# Fitting an antibody Fv to a heavy-metal-associated domain

An arginine on a helix rich in alanine and glycine is the landmark of this site. The target is a heavy-metal-associated domain-containing protein from Betaproteobacteria, possibly just one domain of it.

Target sequence: MEHRINIQGMSCGGCTAAVERTIVAVQGVEKVAVSLADQAAQVVFDPAVTTLATIEAAIEAAGYDVVR

Starting antibody Fv: VH: EVQLVESGPALVKPTQTLTLTCSFSGFSLDTGEDEVSWIRQPPGKALEWLALIGYDDDDDYITYSSSLKTRLTISKDTSKSQVVLTMTNMDPVDTATYYCARTPLGYYFGLGPFDLWGRGTLVTVSS VL: QPVLTQPPSASGTPGQRVTISCSGSSSNIGIFYVSWYQQVPGTAPKLLIYGNNKRPSGVPDRFSGSKSATSASLAISGLQSEDEADYYCAAPDLALGGGYVFGGGTKLTVL

A model of the two together, with the target as the first chain:
Amino acid sequence: MEHRINIQGMSCGGCTAAVERTIVAVQGVEKVAVSLADQAAQVVFDPAVTTLATIEAAIEAAGYDVVR
Amino acid sequence: EVQLVESGPALVKPTQTLTLTCSFSGFSLDTGEDEVSWIRQPPGKALEWLALIGYDDDDDYITYSSSLKTRLTISKDTSKSQVVLTMTNMDPVDTATYYCARTPLGYYFGLGPFDLWGRGTLVTVSS
Amino acid sequence: QPVLTQPPSASGTPGQRVTISCSGSSSNIGIFYVSWYQQVPGTAPKLLIYGNNKRPSGVPDRFSGSKSATSASLAISGLQSEDEADYYCAAPDLALGGGYVFGGGTKLTVL
Repeated sequence: MEHRINIQGMSCGGCTAAVERTIVAVQGVEKVAVSLADQAAQVVFDPAVTTLATIEAAIEAAGYDVVR
Repeated sequence: EVQLVESGPALVKPTQTLTLTCSFSGFSLDTGEDEVSWIRQPPGKALEWLALIGYDDDDDYITYSSSLKTRLTISKDTSKSQVVLTMTNMDPVDTATYYCARTPLGYYFGLGPFDLWGRGTLVTVSS
Repeated sequence: QPVLTQPPSASGTPGQRVTISCSGSSSNIGIFYVSWYQQVPGTAPKLLIYGNNKRPSGVPDRFSGSKSATSASLAISGLQSEDEADYYCAAPDLALGGGYVFGGGTKLTVL
């Protein structure tokens, strides 16, 4: 499953790396691409293993706001 | 031949600042393929993760243990293949073997295992 | 106190199967991959299992991992005297902002 997650508060390259690492650590995530310019992450995950809500919760726990 | 070696003082007095260096070879922290963590182990006790440093497109990414983050600073010097940990206000309870360890991000999908460890360096904090 | 709970000790005889449990929560093992480490006394830890159940190159297939809900298990079949060591589980933890937690360790004795 592929989904775009809009993320507020990514102001630097270090922030995109932190978000990317956080998403990759979630079991069931297969691909991630984080764009500072787009203020978004594109994620591919296995919906049998994880959910979009779980991935979004991980981003928020890392200190960033998910925008719906 | 991939390896990491910790170095630093064996003895530190209470309140002093500890500086530890992890010298590594066989991989790079410039490519986003790897990260390095510091982990400590008090004698006879469990492992405790302290901090990590990695790389993204333009900058480093850094994460600290929440309980110790006000005392820790991690940095890297890619030209010397080194990672440095500084820990302020040392106390006897901080006596431990300190390890640096690698996580090969792109190789192990979806996790950050510590696949390579240094031998560790014992730091004793005593007056 | 370690966030992940392991039994402090385990034992078996050569040739037997031993399991070591690792109990966590929905903020760590429930959503993140588990890894396991072997530490022979006086040496650095060595990666044994990653991705819940995968072995890195060089780790014998008699070591296996599994995960169910918020708990993980390491199994050692065909136990050998050199398996006597401390074993640690680890995972990231959501409540720590993506920091890592280790279990308290299990001392395995081969009788």

All structures and binding effects here are computed estimates that only experiments could confirm. Numbering runs sequentially along each chain. Binder residues are marked VH or VL, and unmarked residues, such as that arginine, Arg21, belong to the target. Each mutant is built from and compared with the reference, the best design so far.

## CDR-H2 and the VL loops

Problem: VH Asp56 hydrogen-bonds to Thr16 and rests against Ala17, while VL Tyr33 contacts Gln27 and hydrogen-bonds to the Gly28 backbone. What does VH p.Asp56Tyr / VL p.Tyr33His do?

Solution: Predicted affinity decreases sharply, and no reliable binding pose emerges. The bulky tyrosine may crowd the helix, or the shorter histidine may fail to reach Gly28, but the two effects cannot be separated.

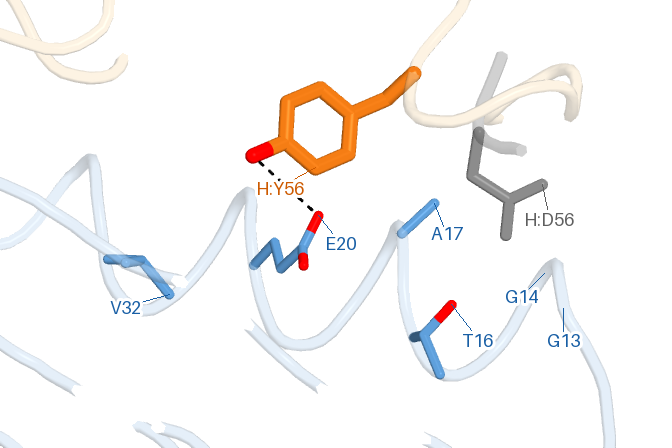
VH p.Asp56Tyr near Thr16, Ala17 and Glu20, with the old side chain gray, the new one orange and target residues blue. The close-ups each come from a single predicted structure, whose polar contacts are dashed; some don't hold up in repeat predictions, and the text doesn't count them.

Problem: VH Asp56 meets Thr16 and Ala17, and VL Gly98 only grazes Arg21. How does VH p.Asp56Met / VL p.Gly98Val fare?

Solution: This mutant is expected to be a much stronger binder and becomes the reference. VH Met56 lies against Glu20 and Arg21, and VH Asp57 also reaches Glu20. VL Val98 contacts Thr22 and makes a backbone hydrogen bond to Arg21. Both nonpolar side chains plausibly bury more of the helix, though neither can be credited alone.

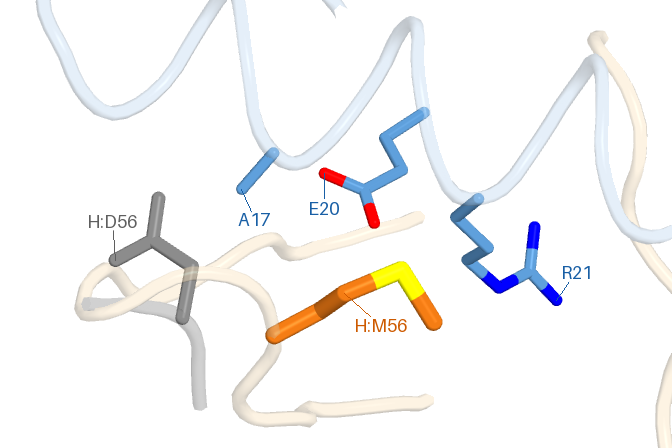
VH p.Asp56Met beside Ala17, Glu20 and Arg21, with the old binder laid onto the new pose.

Problem: VL Tyr100 brushes Arg21. What follows from VL p.Tyr100Lys?

Solution: The replacement is predicted to be severely damaging, leaving no dependable model of the complex. A positive lysine next to the positive Arg21 is a likely cause, so even a peripheral position may be sensitive to charge.

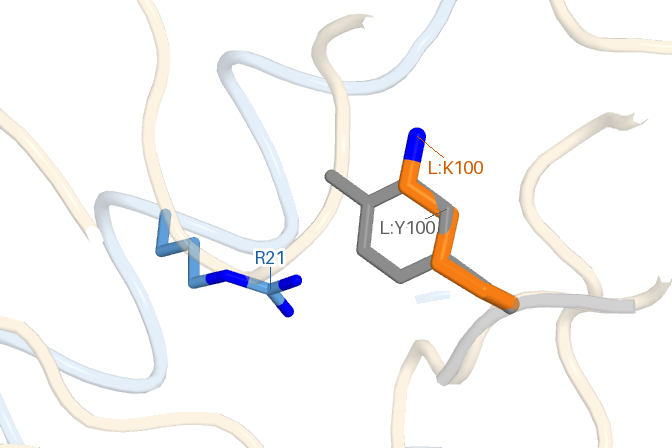
VL p.Tyr100Lys near Arg21, with the mutant laid onto the earlier design's pose.

Problem: VL Tyr33 lies against Gln27, and VL Leu94 covers Ala58 and Ala61. What is the effect of VL p.Tyr33Trp / p.Leu94Phe?

Solution: A large decrease in affinity is predicted. VL Trp33 still meets Gln27, but VL Phe94 keeps only Ala61. VH Tyr107 gains Glu30, while VH Tyr61 loses Ala18 and VH Asp57 loses Glu20. One or both larger rings may be tilting the Fv.

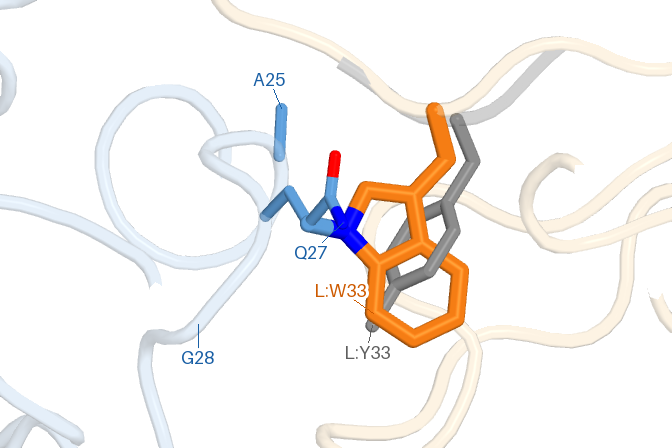
VL p.Tyr33Trp beside Ala25, Gln27 and Gly28.

## Arg21 and the helical faces

Problem: VH Glu35 forms a salt bridge with Arg21, and VH Asp60 skims Gly14 and Ala17. What happens with VH p.Glu35Gly / p.Asp60Gln?

Solution: The result is expected to be a far weaker binder. Neither new residue holds a steady target contact, and VH Leu52 loses Arg21, although VH Leu105 gains a backbone hydrogen bond to it. Removing the arginine's counter-charge is the likeliest cause, but the glutamine may contribute.

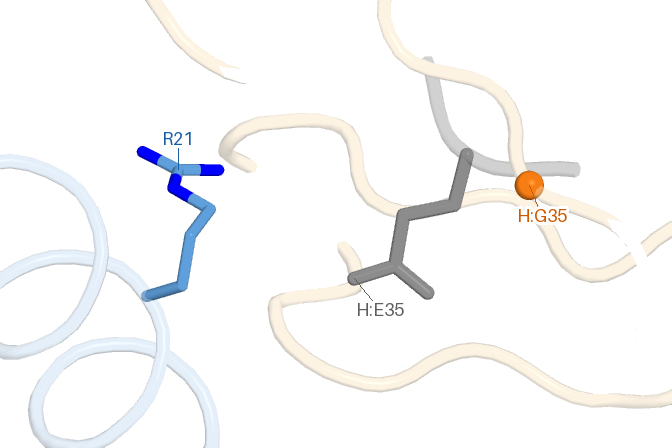
VH p.Glu35Gly opposite Arg21.

Problem: VH Asp60 is just within reach of Gly14 and Ala17, as VL Tyr100 is of Arg21. VL Ile31 touches Thr54 and shares a backbone hydrogen bond with Gln27. What comes of VH p.Asp60Arg / VL p.Ile31Val / VL p.Tyr100Ser?

Solution: Predicted affinity is essentially unchanged, so the reference stays. VH Arg60 hydrogen-bonds to the Gly9 backbone and meets Cys12, Cys15 and Tyr64, and VL Val31 adds Val26. However, VL Ser100 has no lasting contact, and VH Met56 moves from Glu20 and Arg21 to Gly13 and Gly14. Gains and losses may cancel.

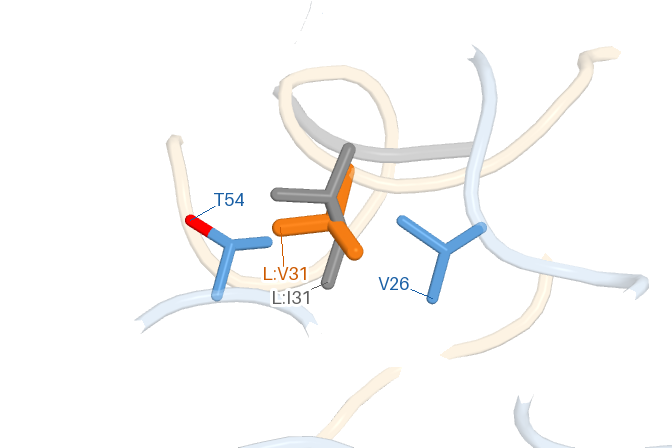
VL p.Ile31Val beside Val26 and Thr54.

Problem: VL Leu94 sits on Ala58 and Ala61. How does VL p.Leu94Tyr compare?

Solution: Predicted affinity decreases. The tyrosine touches the same two alanines, so the contacts do not explain the loss. Since the phenylalanine mutant also fares poorly, this patch may suit an aliphatic side chain better than a rigid ring.

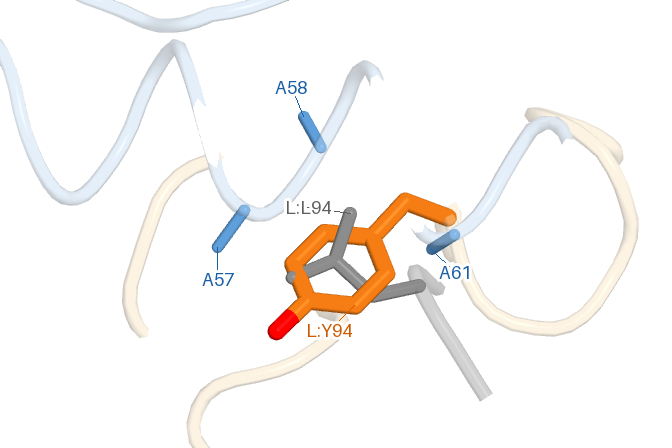
VL p.Leu94Tyr against Ala57, Ala58 and Ala61.

Problem: VH Tyr61 spans Ala17, Ala18 and Arg21. What does VH p.Tyr61Leu change?

Solution: A weaker binder is expected. Leucine reaches the same residues, but VH Leu52 loses Arg21 and VH Asp57 loses Glu20. An aromatic face can stack against arginine's guanidinium group, and the tyrosine may also help to position its neighbours.

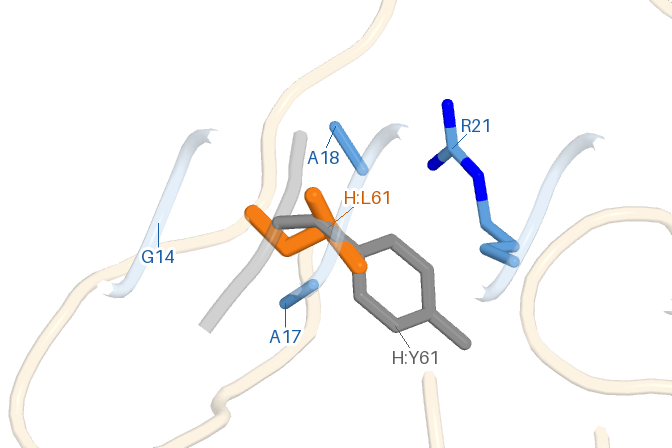
VH p.Tyr61Leu beside Ala17, Ala18 and Arg21.

## The arginine helix and its adjoining loop

Problem: VH Gly110 lightly touches Val24 and Ala25, and VL Phe32 rests on Ala25 and Val26. Where does VH p.Gly110Tyr / VL p.Phe32Pro lead?

Solution: The pair is predicted to be tolerated, without benefit, and is not kept. VH Tyr110 finds no stable contact, VL Pro32 only grazes Ala25 and Gln27, and VL Leu94 leaves its alanines. New hydrogen bonds may compensate, from the VL Gly30 backbone to Gln27 and from VL Tyr33 to the Gly28 backbone.

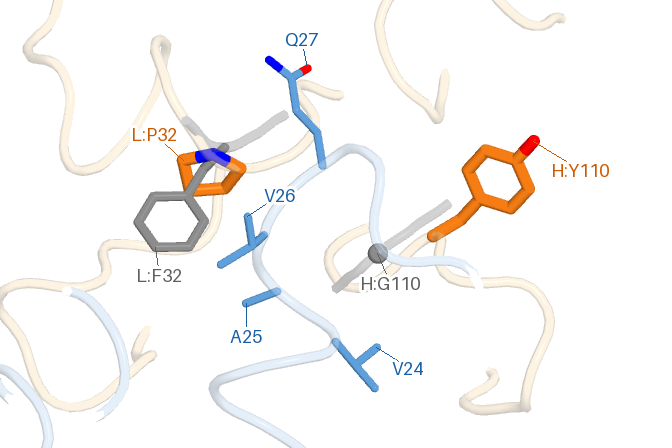
VL p.Phe32Pro and VH p.Gly110Tyr near Val24, Ala25, Val26 and Gln27.

Problem: VH Leu52 presses against Arg21. What is the effect of VH p.Leu52Ile?

Solution: The replacement is predicted to be damaging. Isoleucine hardly reaches Arg21, and both VH Met56 and the VL Val98 backbone lose their hold on it, although CDR-L3 gains contacts with Ala57, Ala61 and Ala62. Branching closer to the backbone probably unsettles the fit around the arginine.

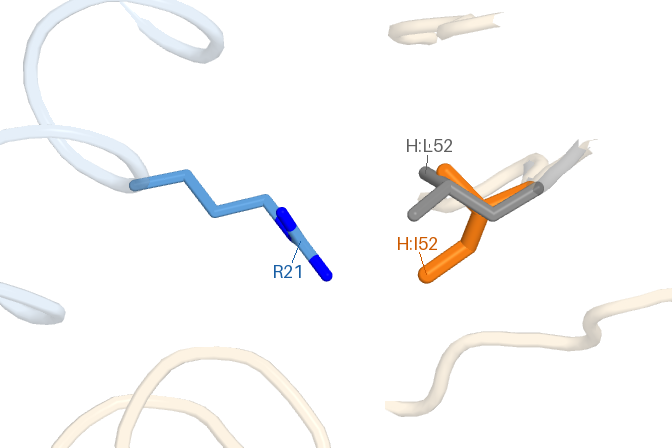
VH p.Leu52Ile beside Arg21.

Problem: VH Met56 contacts Glu20 and Arg21, VL Val98 engages Arg21 and Thr22, and VL Tyr100 skirts Arg21. How does VH p.Met56Asp / VL p.Val98Leu / VL p.Tyr100Gly fare?

Solution: Predicted affinity holds about level, and the reference stands. The pose shifts, putting VH Asp56 on Ala17 and VL Leu98 on Ala62, with VL Gly100 out of steady contact. VH Asp57 also leaves the like-charged Glu20, which may offset lost packing. The methionine thus seems dispensable in this combination.

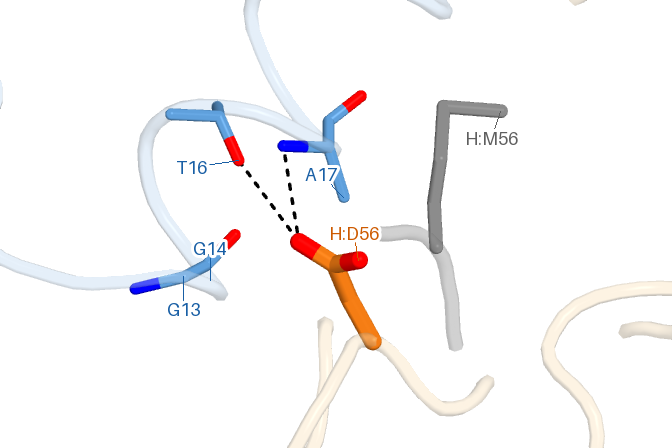
VH p.Met56Asp near Gly13, Gly14, Thr16 and Ala17, with the old binder laid onto the new pose.

Problem: VH Asp60 grazes Gly14 and Ala17, while VL Val98 touches Thr22 and bonds to Arg21 through its backbone. What follows from VH p.Asp60Asn / VL p.Val98Thr?

Solution: Affinity is predicted to decrease. VH Asn60 has no persistent contact, while VL Thr98 keeps valine's contacts and adds a hydrogen bond to Arg21. Shedding water from its hydroxyl may cost more than that bond returns, though the asparagine could be responsible instead.

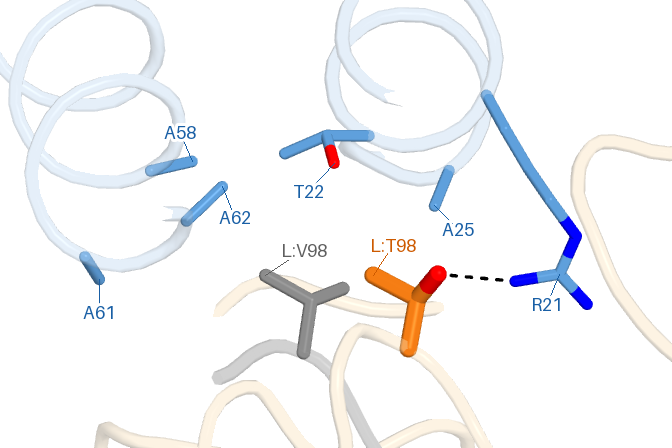
VL p.Val98Thr among Arg21, Thr22, Ala25, Ala58, Ala61 and Ala62.

## CDR-H2, CDR-L1 and CDR-L3

Problem: VH Asp59 lies over Gly13 and Gly14, hydrogen-bonding to the latter's backbone. VH Tyr61 covers Ala17, Ala18 and Arg21, and VL Tyr33 meets Gln27. What does VH p.Asp59Glu / VH p.Tyr61Trp / VL p.Tyr33His do?

Solution: The combination is predicted to be highly damaging, and the Fv cannot be placed with confidence. Larger VH side chains may not fit so close to the helix. Both mutants carrying VL His33 lack a reliable pose, which makes it a suspect too.

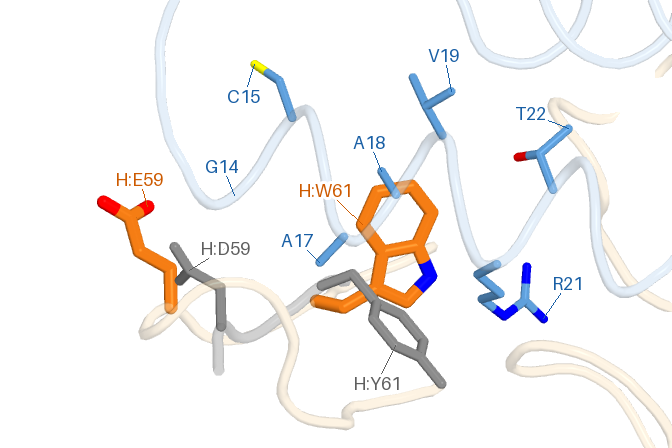
VH p.Tyr61Trp / p.Asp59Glu near Gly14, Ala17, Ala18 and Arg21, with the mutant laid onto the earlier design's pose.

Problem: VH Asp60 skims Gly14 and Ala17, while VL Pro92 and VL Ala95 make no steady target contact. What comes of VH p.Asp60Arg / VL p.Pro92Leu / VL p.Ala95Ser?

Solution: The set is predicted to be advantageous and becomes the reference. VH Arg60 remains marginal, VL Leu92 brushes Arg21 and Ala25, and VL Ser95 stays out of contact. Elsewhere, VH Met56 gains Ala17 and VL Val98 gains Ala61 and Ala62, while VH Leu111 loses Ala25 and VH Asp57 loses its packing against Glu20. The benefit may be indirect, perhaps because CDR-L3 settles differently without proline.

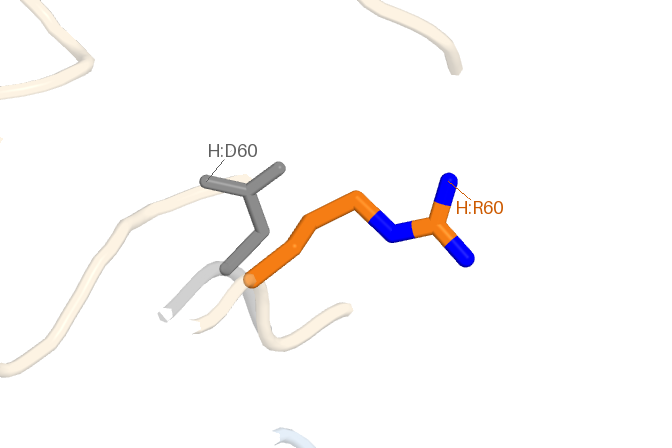
VH p.Asp60Arg, with no target residue close enough to be drawn.

Problem: VL Ile31 touches Thr54 and pairs with Gln27 backbone to backbone. What is the effect of VL p.Ile31Val alone?

Solution: Predicted affinity increases, and this mutant becomes the reference. Valine keeps both interactions and adds Val26, so being one carbon smaller probably lets it sit closer. Its earlier appearance with no net gain suggests that accompanying replacements can mask its effect.

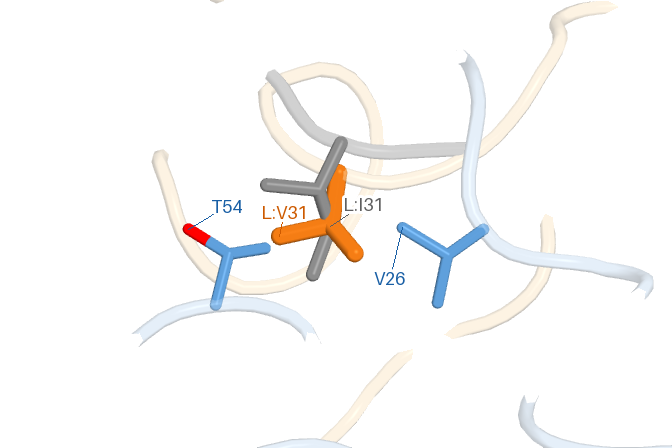
VL p.Ile31Val between Val26 and Thr54.

Problem: VL Val31 engages Val26, Gln27 and Thr54, VL Leu92 grazes Arg21 and Ala25, and VL Tyr100 brushes Arg21. How does VL p.Val31Ile / p.Leu92Pro / p.Tyr100Gly compare?

Solution: A much weaker binder is expected. VL Ile31 loses Val26, VL Pro92 only skims Ala25, and VL Gly100 has no steady contact. VL Val98 slips off Thr22 and Ala61, though VL Tyr33 gains a backbone hydrogen bond with Ala25. Undoing the valine probably accounts for part of the loss, and an altered CDR-L3 may explain the rest.

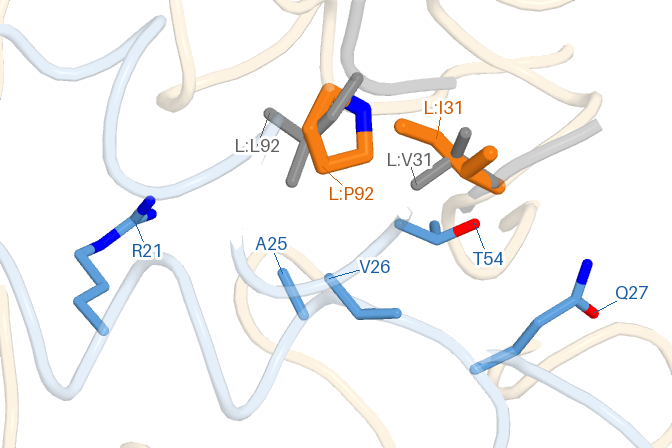
VL p.Val31Ile / p.Leu92Pro near Arg21, Ala25, Val26, Gln27 and Thr54.

## The whole interface

The best design carries VH p.Asp56Met / p.Asp60Arg and VL p.Ile31Val / p.Pro92Leu / p.Ala95Ser / p.Gly98Val. Its interface is modelled with confidence, and it is expected to be a much stronger binder than the starting Fv.

Final sequence: VH: EVQLVESGPALVKPTQTLTLTCSFSGFSLDTGEDEVSWIRQPPGKALEWLALIGYMDDDRYITYSSSLKTRLTISKDTSKSQVVLTMTNMDPVDTATYYCARTPLGYYFGLGPFDLWGRGTLVTVSS VL: QPVLTQPPSASGTPGQRVTISCSGSSSNIGVFYVSWYQQVPGTAPKLLIYGNNKRPSGVPDRFSGSKSATSASLAISGLQSEDEADYYCAALDLSLGVGYVFGGGTKLTVL

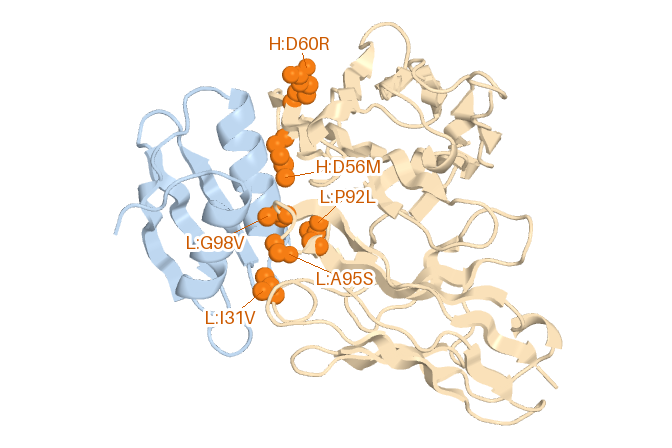
The final complex, with the target pale blue, the binder pale orange and side chains that differ from the start as orange spheres.

At Arg21, the predictions favor an acidic partner at VH 35, tyrosine at VH 61 and leucine over isoleucine at VH 52. Methionine fits at VH 56 but does not appear essential.

On Thr22 and the alanines of the neighbouring helix, they favor aliphatic side chains, namely VL Leu94 and VL Val98. At the target's loop, they favor a compact VL Val31 between Val26 and Thr54. The best design also keeps VL Tyr33 against Gln27, with VL Asn52 and VL Lys67 hydrogen-bonding to that glutamine.

The predictions argue against lysine at VL 100 and an aromatic ring at VL 94. Less certainly, because these appear only in combinations, they disfavor removing the Arg21 salt bridge, histidine or tryptophan at VL 33, and threonine at VL 98.